Holo-ACP synthase is the enzyme that activates acyl carrier protein by attaching its phosphopantetheine arm, and the target here was a sequence from Oscillatoriales cyanobacteria, possibly a single domain. The site was a face made largely of beta strands, with a short loop at one end.

Target sequence: MNQVIIGHQLEVISTNYLTESIEKMGDNFAMKYFTTRERNTPNLGSTRNEYFAGRLAAKQAVLKIIGAENISWTDIEVERLLTGEPAIILYREAKFWERQLGIIQWFVSISHTSSYAAASVLAVGG

Starting minibinder, 65 residues: MTVEEQKQLANDYLYAIANSSGEDRKKLIKELLKVLGETDDYDLFLVILIAHRKIYKKVFGIDID

The predicted pose of the binder on its target:
């Protein structure tokens, strides 16, 4: 394997914390942290808060790996692939820093229990 | 161990594991699993372990139990 590891981060979000934040802030919470595409993810039903807790954890991990200022939460999008797997898409300032850091690929894994969501993120360069 | 301490330790182990190979990598994975197994918050242990297993299998082709 000839890949170079640029960064690793694991982040954990309390499901209760996210649920409470959404109840307190309403749509303002989702608009602050999630892209329009993420907010409009269909067919989540009762799993919506758990789904978003995992995405938020993944975004936190990406931000820590990049380590730059002036990156908006919506500059990072966690896409759901057709396989159901999460994938990282970067925009604007986050994409600029991806290029500057030499990151060519992101790997992300998200897991949930009733109390927590965790995301493990790995950034590799060539 | 606090949530923040577990996260930091997991990140430190992930970095060391990714930069290792062979028996050294296996030893580091065992150490990580032992540390995670000492948590008294089982849901936290599970969610961390599952996330690590999934990314390690995906990226390195390694099962870490």
């Amino acid at each position: 394997m000839n890949q170079v590891i640029i960064g690793h981060q694991l982040e954990v979000i309390s499901t209760n914390y996210l649920t409470e934040s959404i109840e307190k802030m309403g749509d303002n919470f989702a608009m602050k942290y999630f892209t329009t595409r993420e907010r409009n993810t269909p067919n989540l039903g009762s799993t919506r808060n758990e789904y978003f807790a995992g995405r938020l954890a993944a975004k936190q991990a990406v931000l820590k790996i990049i380590g730059a200022e002036n990156i908006s939460w919506t500059d990072i999008e966690v896409e759901r692939l057709l396989t159901g797997e999460p994938a990282i898409i970067l925009y604007r300032e986050a994409k600029f820093w991806e290029r500057q850091l030499g990151i060519i690929q992101w790997f992300v894994s998200i897991s949930h229990t009733s109390s927590y969501a965790a995301a493990s993120v790995l950034a590799v360069g060539g | 161990m606090t949530v923040e301490e577990q996260k930091q330790l997991a990140n430190d182990y992930l970095y060391a594991i990714a930069n290792s190979s062979g028996e050294d990598r296996k030893k580091l994975i065992k150490e990580l699993l032992k540390v995670l197994g000492e948590t008294d918050d089982y849901d936290l242990f599970l969610v961390i372990l599952i996330a690590h297993r999934k990314i390690y299998k995906k990226v390195f082709g390694i099962d870490i139990d």

Every structure below was computed, and every verdict on binding is a prediction drawn from a modeled interface rather than a measurement.

The binder began with its first helix along the target's strand from Ile5 to Val12. Its third helix lay across the target's stretch from Phe107 to Leu122, including the loop at Thr113, Ser114 and Ser115. A script chose the mutations, making each candidate from the running best, initially this starting design.

Introducing L14A/A51R/K58V was predicted to lower binding sharply. No reliable binding pose emerged. The binder's Ala51 had sat close against the target's Ala118, with its backbone hydrogen bonded to Ser109 and Ser111, so a long, charged arginine may have been hard to fit. The other mutations shortened side chains that had touched the target's His8 and Phe107, and could also have contributed.

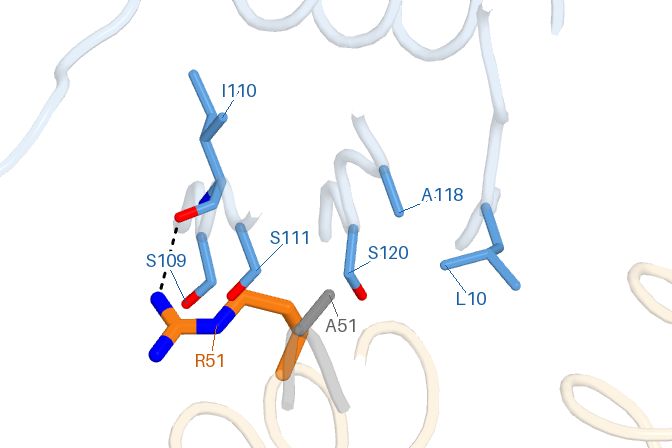
A51R near the target's Ser109, Ser111 and Ala118, with the old side chain in gray, the new in orange and target residues in blue. The close-ups each come from a single predicted structure, whose polar contacts are dashed; some don't hold up in repeat predictions, and the text doesn't count them.

With N11A/V47E/I50T, the binder appeared in the model to bind far less tightly, and its placement was uncertain. The binder's Val47 had nestled among the target's Ser111, Thr113, Tyr116 and Ala118, where glutamate would probably bury a charge. Alanine at binder position 11 could not keep asparagine's hydrogen bond to the target's Leu10 backbone, and threonine at 50 offered less bulk against the target's Ser111.

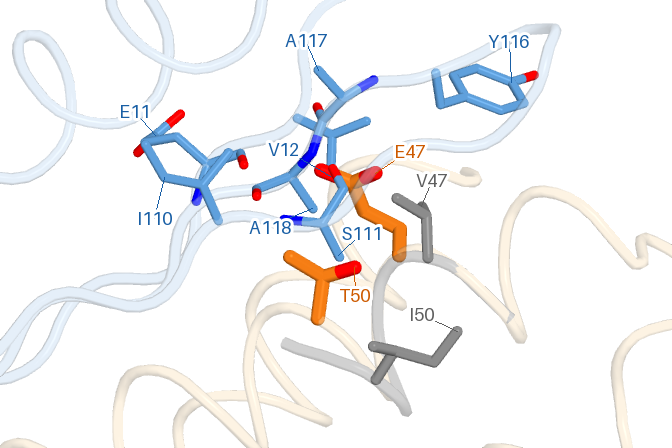
V47E and I50T, laid onto the earlier pose, near the target's Ser111, Tyr116 and Ala118.

The expected effect of L14T/A51L/K58I on affinity was detrimental. Without a trustworthy pose, the cause stayed open. Leucine may have been an awkward shape for the space that the binder's Ala51 occupied over the target's Ala118, but the side chains facing the target's His8 and Phe107 had changed too.

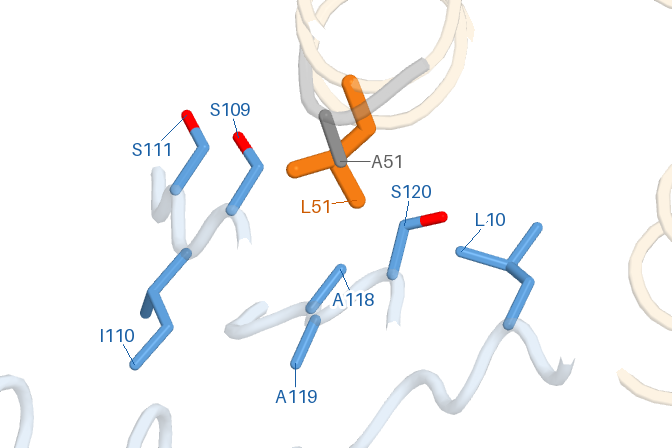
A51L beside the target's Ser109, Ser111 and Ala118.

V47M/K58S rendered the binder less potent in the prediction. Again, it found no convincing position. Methionine is uncharged but longer than valine, suggesting limited room near the target's Ser111 and Thr113. Serine at binder position 58 was also probably too short to reach the target's Phe107 as lysine had.

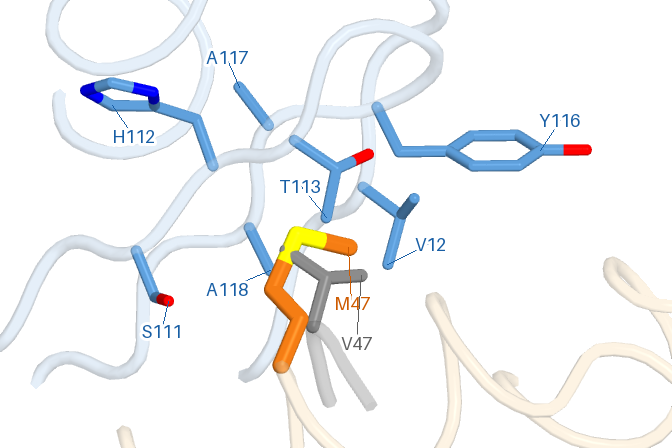
V47M near the target's Ser111, Thr113 and Tyr116.

Introducing L14Y/D43I/K54R was computed to weaken binding greatly. The complex could not be modeled with confidence. The binder's Asp43 had hydrogen bonded to the target's Ser115, which an isoleucine side chain cannot do. That was one plausible cause, alongside the larger residues now facing the target's His8 and Ile110.

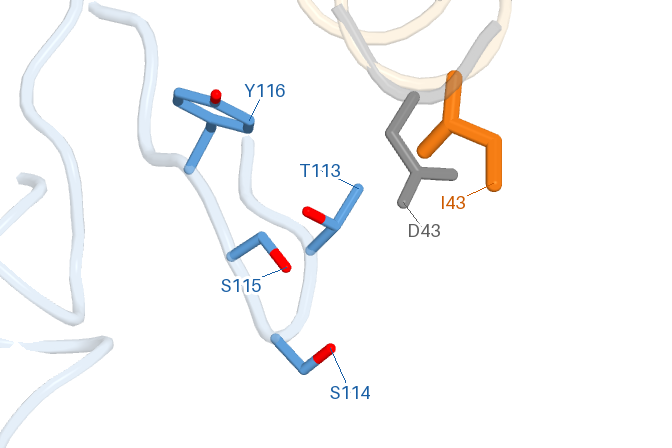
D43I beside the target's Thr113, Ser114, Ser115 and Tyr116.

With L14F/D43E/A51Q, the binder was predicted to hold on about as tightly as before. Its Glu43 hydrogen bonded to the target's Thr113, Ser114 and Ser115, its Gln51 bonded to Ser109 and Ser111, and its Phe14 reached Leu122. Meanwhile, the binder's Val47 lost its backbone bond to the target's Ser111, so gains and losses may have canceled. Position 51 could evidently hold a longer side chain, perhaps because this one found polar partners. The starting design remained the running best.

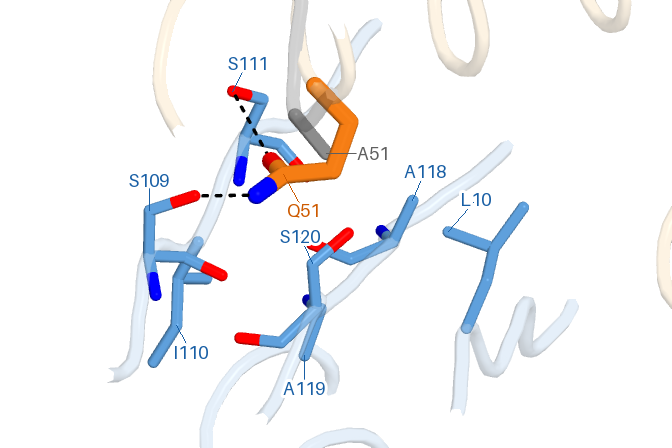
A51Q among the target's Ser109, Ile110, Ser111 and Ala118.

For L44P/K58A, the predicted effect on affinity was harmful. No dependable pose was found. The binder's Leu44 had rested on the target's Val12 and Tyr116, and proline could both shrink that contact and strain the helix. Alanine at binder position 58 also removed most of the side chain that had met the target's Phe107.

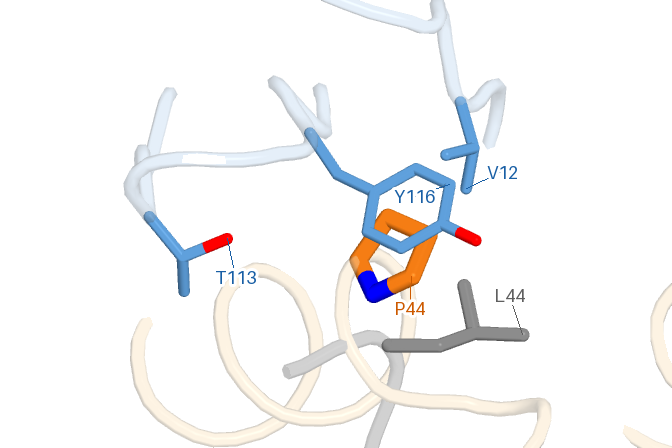
L44P, superimposed on the earlier pose, near the target's Val12 and Tyr116.

L14F/L44I/F60H made the binder much less potent, by the model's estimate. Its position on the target was left unresolved. Phenylalanine at binder position 14 had been tolerated in another combination, which cast suspicion on the other mutations. Isoleucine branches closer to the backbone than leucine and may have fitted the target's Val12 and Tyr116 poorly, while histidine brought polarity to a contact with Ile5 and Leu122.

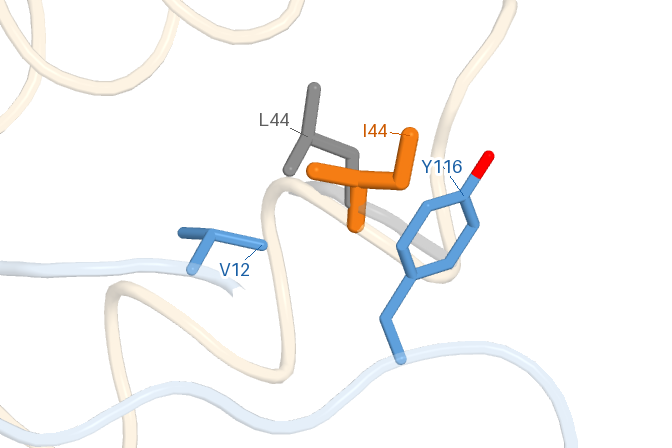
L44I next to the target's Val12 and Tyr116.

Introducing L46T/A51V was predicted to raise binding substantially. The binder's Val51 kept a backbone bond to the target's Ser109 and spread its packing beyond Ala118 to Ser109, Ile110, Ser111 and Ser120. Its Thr46 settled against the target's Thr113, which leucine had only grazed. A compact, branched side chain seemed to fill the space at 51 well, although the two mutations shared the credit. This candidate became the running best.

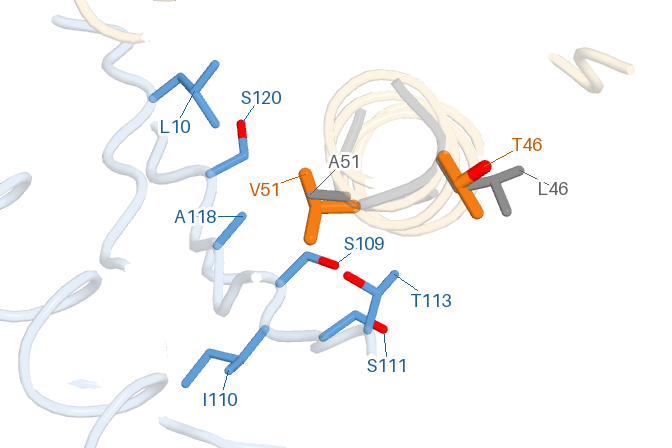
A51V and L46T against the target's Ser109, Ser111, Thr113, Ala118 and Ser120.

With A18L/H52V/I55Q, the modeled binder appeared to bind more tightly still. Its Ile55 had simply leaned on the target's Phe107, Ser120 and Val121, whereas Gln55 hydrogen bonded to Ser109, Ser120 and the Phe107 backbone. An amide suits such exposed hydroxyl and backbone groups, and may have more than replaced the Ser120 bond given up by the binder's His52. The binder's Leu18 met the target's His8 and Leu122, where alanine had touched Ile5. All three mutations were carried forward.

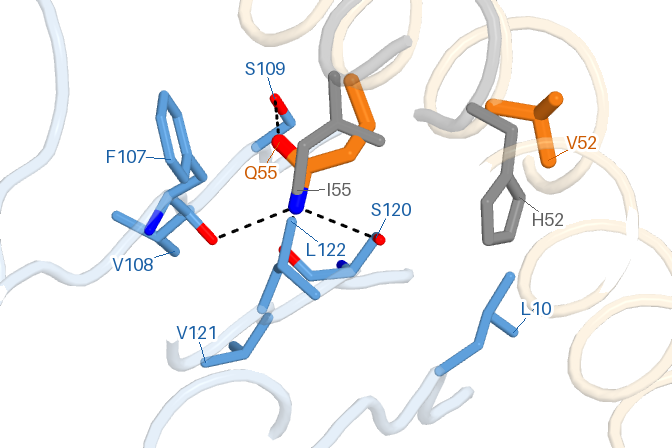
I55Q and H52V near the target's Leu10, Phe107, Ser109 and Ser120.

The computed effect of D43T/V51K/V59R on affinity was severely detrimental. No credible pose remained. Lysine at binder position 51, like arginine earlier, would put a charge into close packing over the target's Ala118. Threonine was unlikely to reproduce the bonds from the binder's Asp43 to the target's loop, and arginine replaced a valine that had touched the target's Met1 and Phe107.

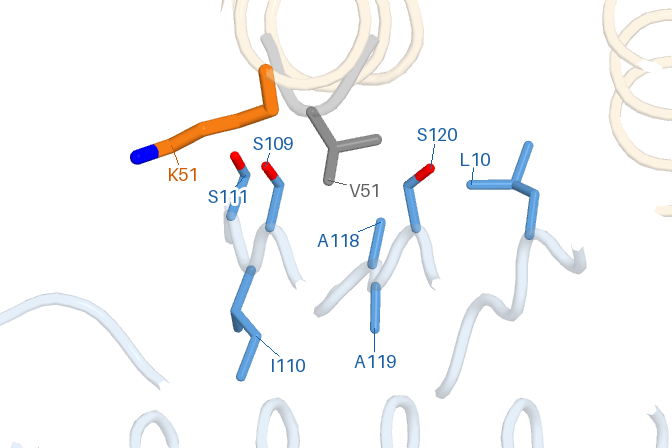
V51K facing the target's Ser109, Ile110, Ala118 and Ala119.

Y15F/D41N left the binder's predicted potency essentially unchanged. Its ring at position 15 shifted from the target's Ile5 to His8, and its Asn41 kept aspartate's hydrogen bond to the target's Tyr116, though not the packing. Neither the tyrosine hydroxyl nor the aspartate charge seemed essential, and the running best stood.

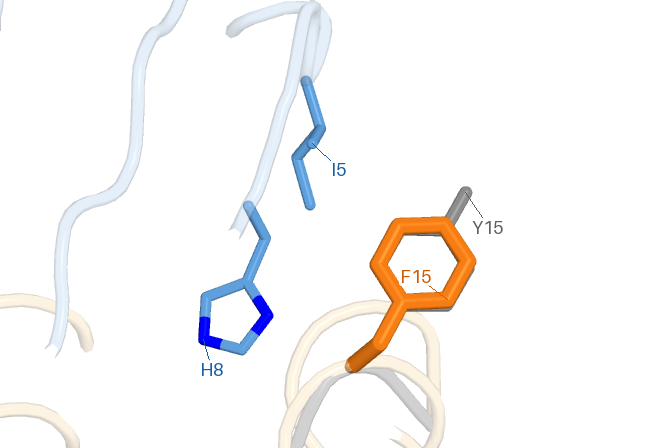
Y15F beside the target's Ile5 and His8.

Introducing D43H/L44F was expected to lower binding. The binder's His43 still bonded to the target's Thr113, but lost the bonds to Ser114 and Ser115. Its Phe44 touched the target's Val12 and Tyr116, just as leucine had. The thinner hydrogen bond network was the more visible explanation, since a carboxylate can accept bonds from several loop groups at once.

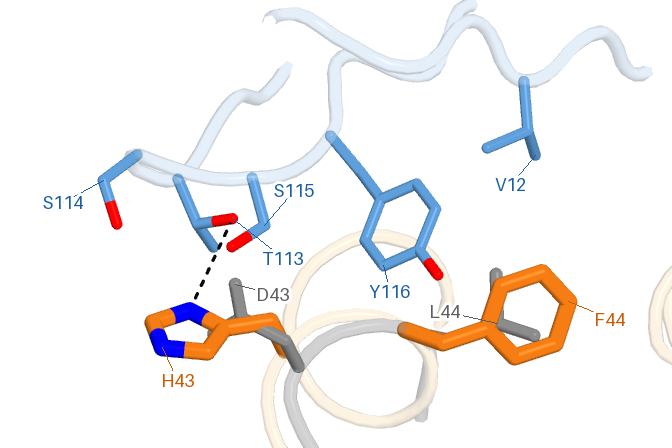
D43H and L44F near the target's Val12, Thr113, Ser115 and Tyr116.

With K54F/Q55H, the binder appeared less tightly bound in the prediction. Its Phe54 scarcely reached the target and lacked lysine's bond to the Ile110 backbone. Its His55 packed broadly and still bonded to the target's Ser120, but no longer to Ser109 or the Phe107 backbone. The extra packing apparently did not make up for the lost polar contacts.

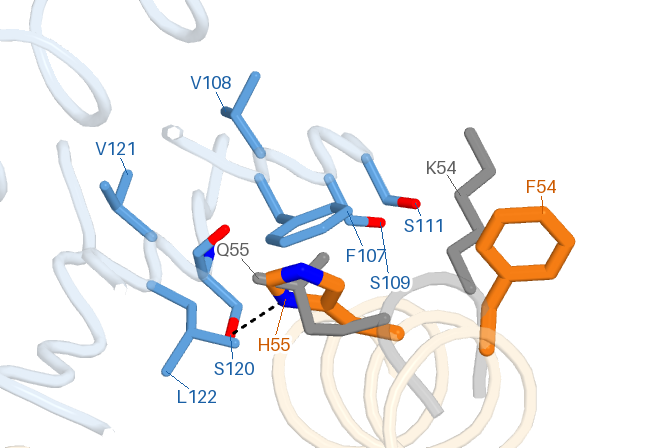
Q55H and K54F along the target's Phe107, Ser109, Ser111 and Ser120.

For I48E/K58L/F60W, the modeled effect on affinity was strongly negative. By now the binder's Lys58 formed a salt bridge with the target's Glu85 and bonded to the Val108 backbone, and leucine lost both. The binder's Glu48 placed a charge against the target's nonpolar Leu10 and Val12, probably at a cost. Its Trp60 gained contact with the target's Met1, Ile5 and Leu122, without rescuing the candidate.

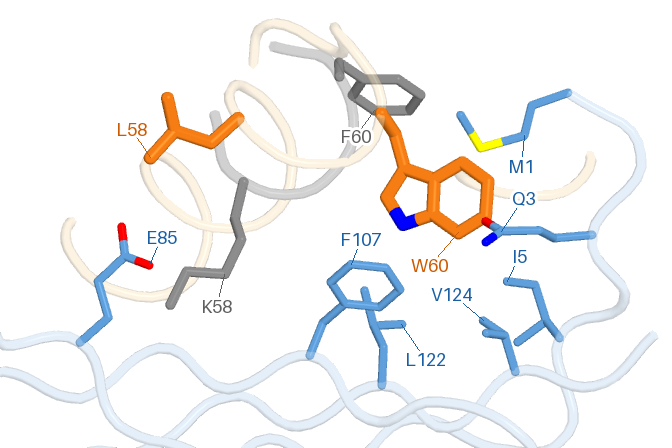
F60W and K58L near the target's Met1, Ile5, Glu85, Phe107 and Leu122.

K7H/L44E rendered the binder far less potent, according to the model. Its Lys7 had lain along the target's Leu10, Glu11 and Val12 and paired with the Glu11 charge, but histidine touched only Val12. The binder's Glu44 kept the target's Tyr116 and lost Val12. Both mutations thus stripped packing from the same strand, a likely reason for the drop.

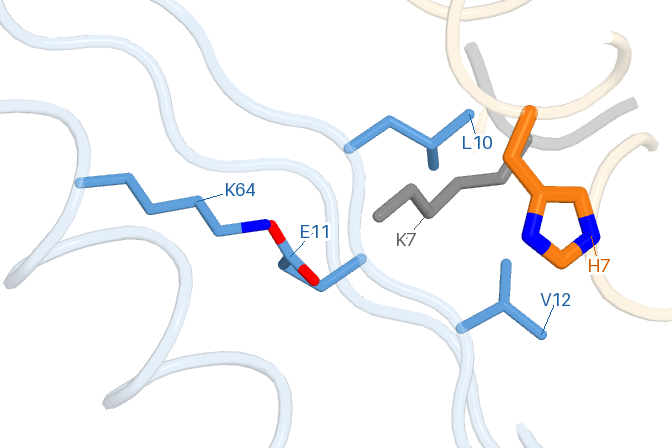
K7H near the target's Leu10, Glu11, Val12 and Lys64.

Introducing Y15A/T46Q/K54L was predicted to leave binding roughly intact. All three new residues barely brushed the target. The binder lost packing on Ile5 and Thr113, its bond to the Ile110 backbone and even the salt bridge from its Lys58 to the target's Glu85. These contacts therefore looked dispensable, making Gln55 and Val51 the likelier sources of the earlier gains. The running best was unchanged.

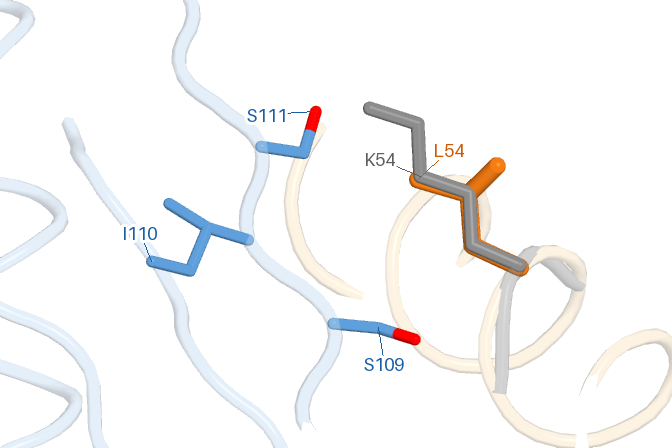
K54L beside the target's Ser109, Ile110 and Ser111.

With K7R/L32A/V47A, the binder was predicted to bind more tightly. Its Arg7 kept lysine's packing and bonded to the target's Leu10 backbone, though the Glu11 salt bridge disappeared. Its Ala47 packed less widely than valine but regained a backbone bond to the target's Ser111, perhaps by letting the helix sit closer. Binder position 32 had no lasting target contact either way. No mutation could be singled out, and the trio joined the running best.

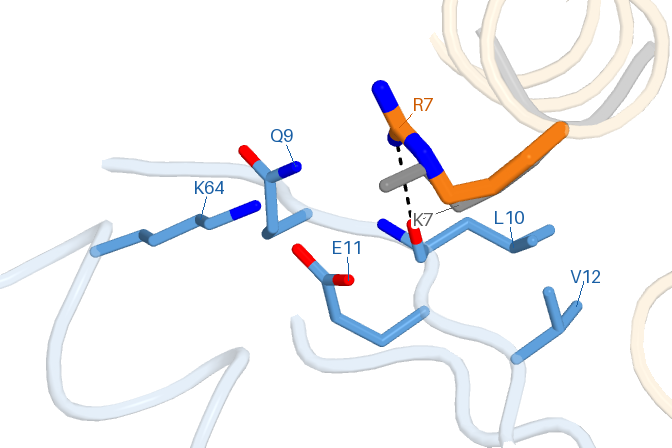
K7R near the target's Leu10, Glu11, Val12 and Lys64.

The predicted effect of A10I/L44D/F60L on affinity was a large loss. The binder's Asp44, like glutamate before it, no longer touched the target's Val12, and its Arg7 lost packing on Leu10 and Glu11. Isoleucine at binder position 10 met the target's Leu10 as alanine had, while position 60 contributed little before or after. An acid on the hydrophobic patch was the likeliest culprit.

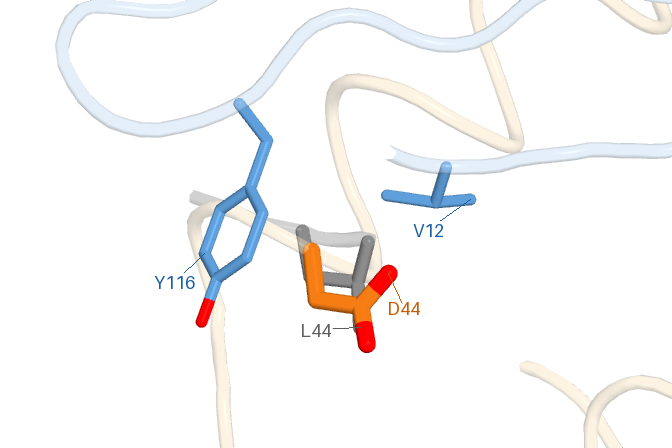
L44D next to the target's Val12 and Tyr116.

The best design overall carried K7R/A18L/L32A/L46T/V47A/A51V/H52V/I55Q. It had a confidently modeled interface and was predicted to bind far better than the start.

Final sequence: MTVEEQRQLANDYLYAILNSSGEDRKKLIKEALKVLGETDDYDLFTAILIVVRKQYKKVFGIDID

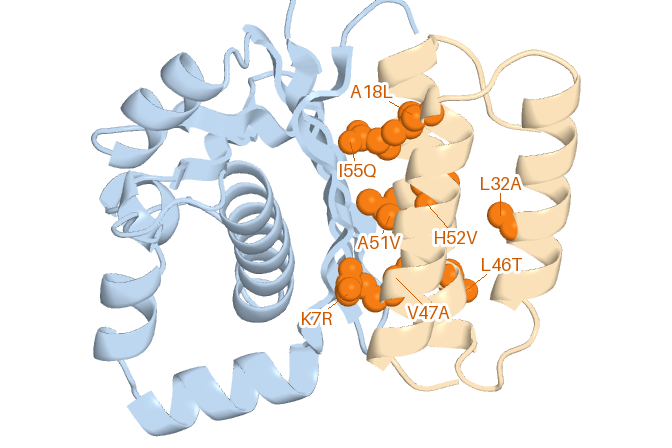
The final complex, with the target in pale blue, the binder in pale orange and side chains that differ from the start as orange spheres.

For this target, the predictions favored a closely seated third helix, with alanine at binder position 47, valine at 51 over the target's Ala118, and glutamine at 55 bonding to the target's Ser109 and Ser120. They favored a carboxylate at binder position 43 for the target's Thr113 to Ser115 loop, leucine at 44 for Val12 and Tyr116, and a long, basic residue at 7 along Leu10 to Val12. Every candidate that replaced the binder's Leu44 or Lys58 fared worse, although the Lys58 salt bridge itself seemed optional. Binder positions 15, 41, 46 and 54 tolerated some change.

The predictions argued against charges at binder positions 44, 47, 48 and 51, longer side chains at 47, and residues at 43 or 55 that give up hydrogen bonds. Since mutations always came in groups, these preferences remain inferences about single positions.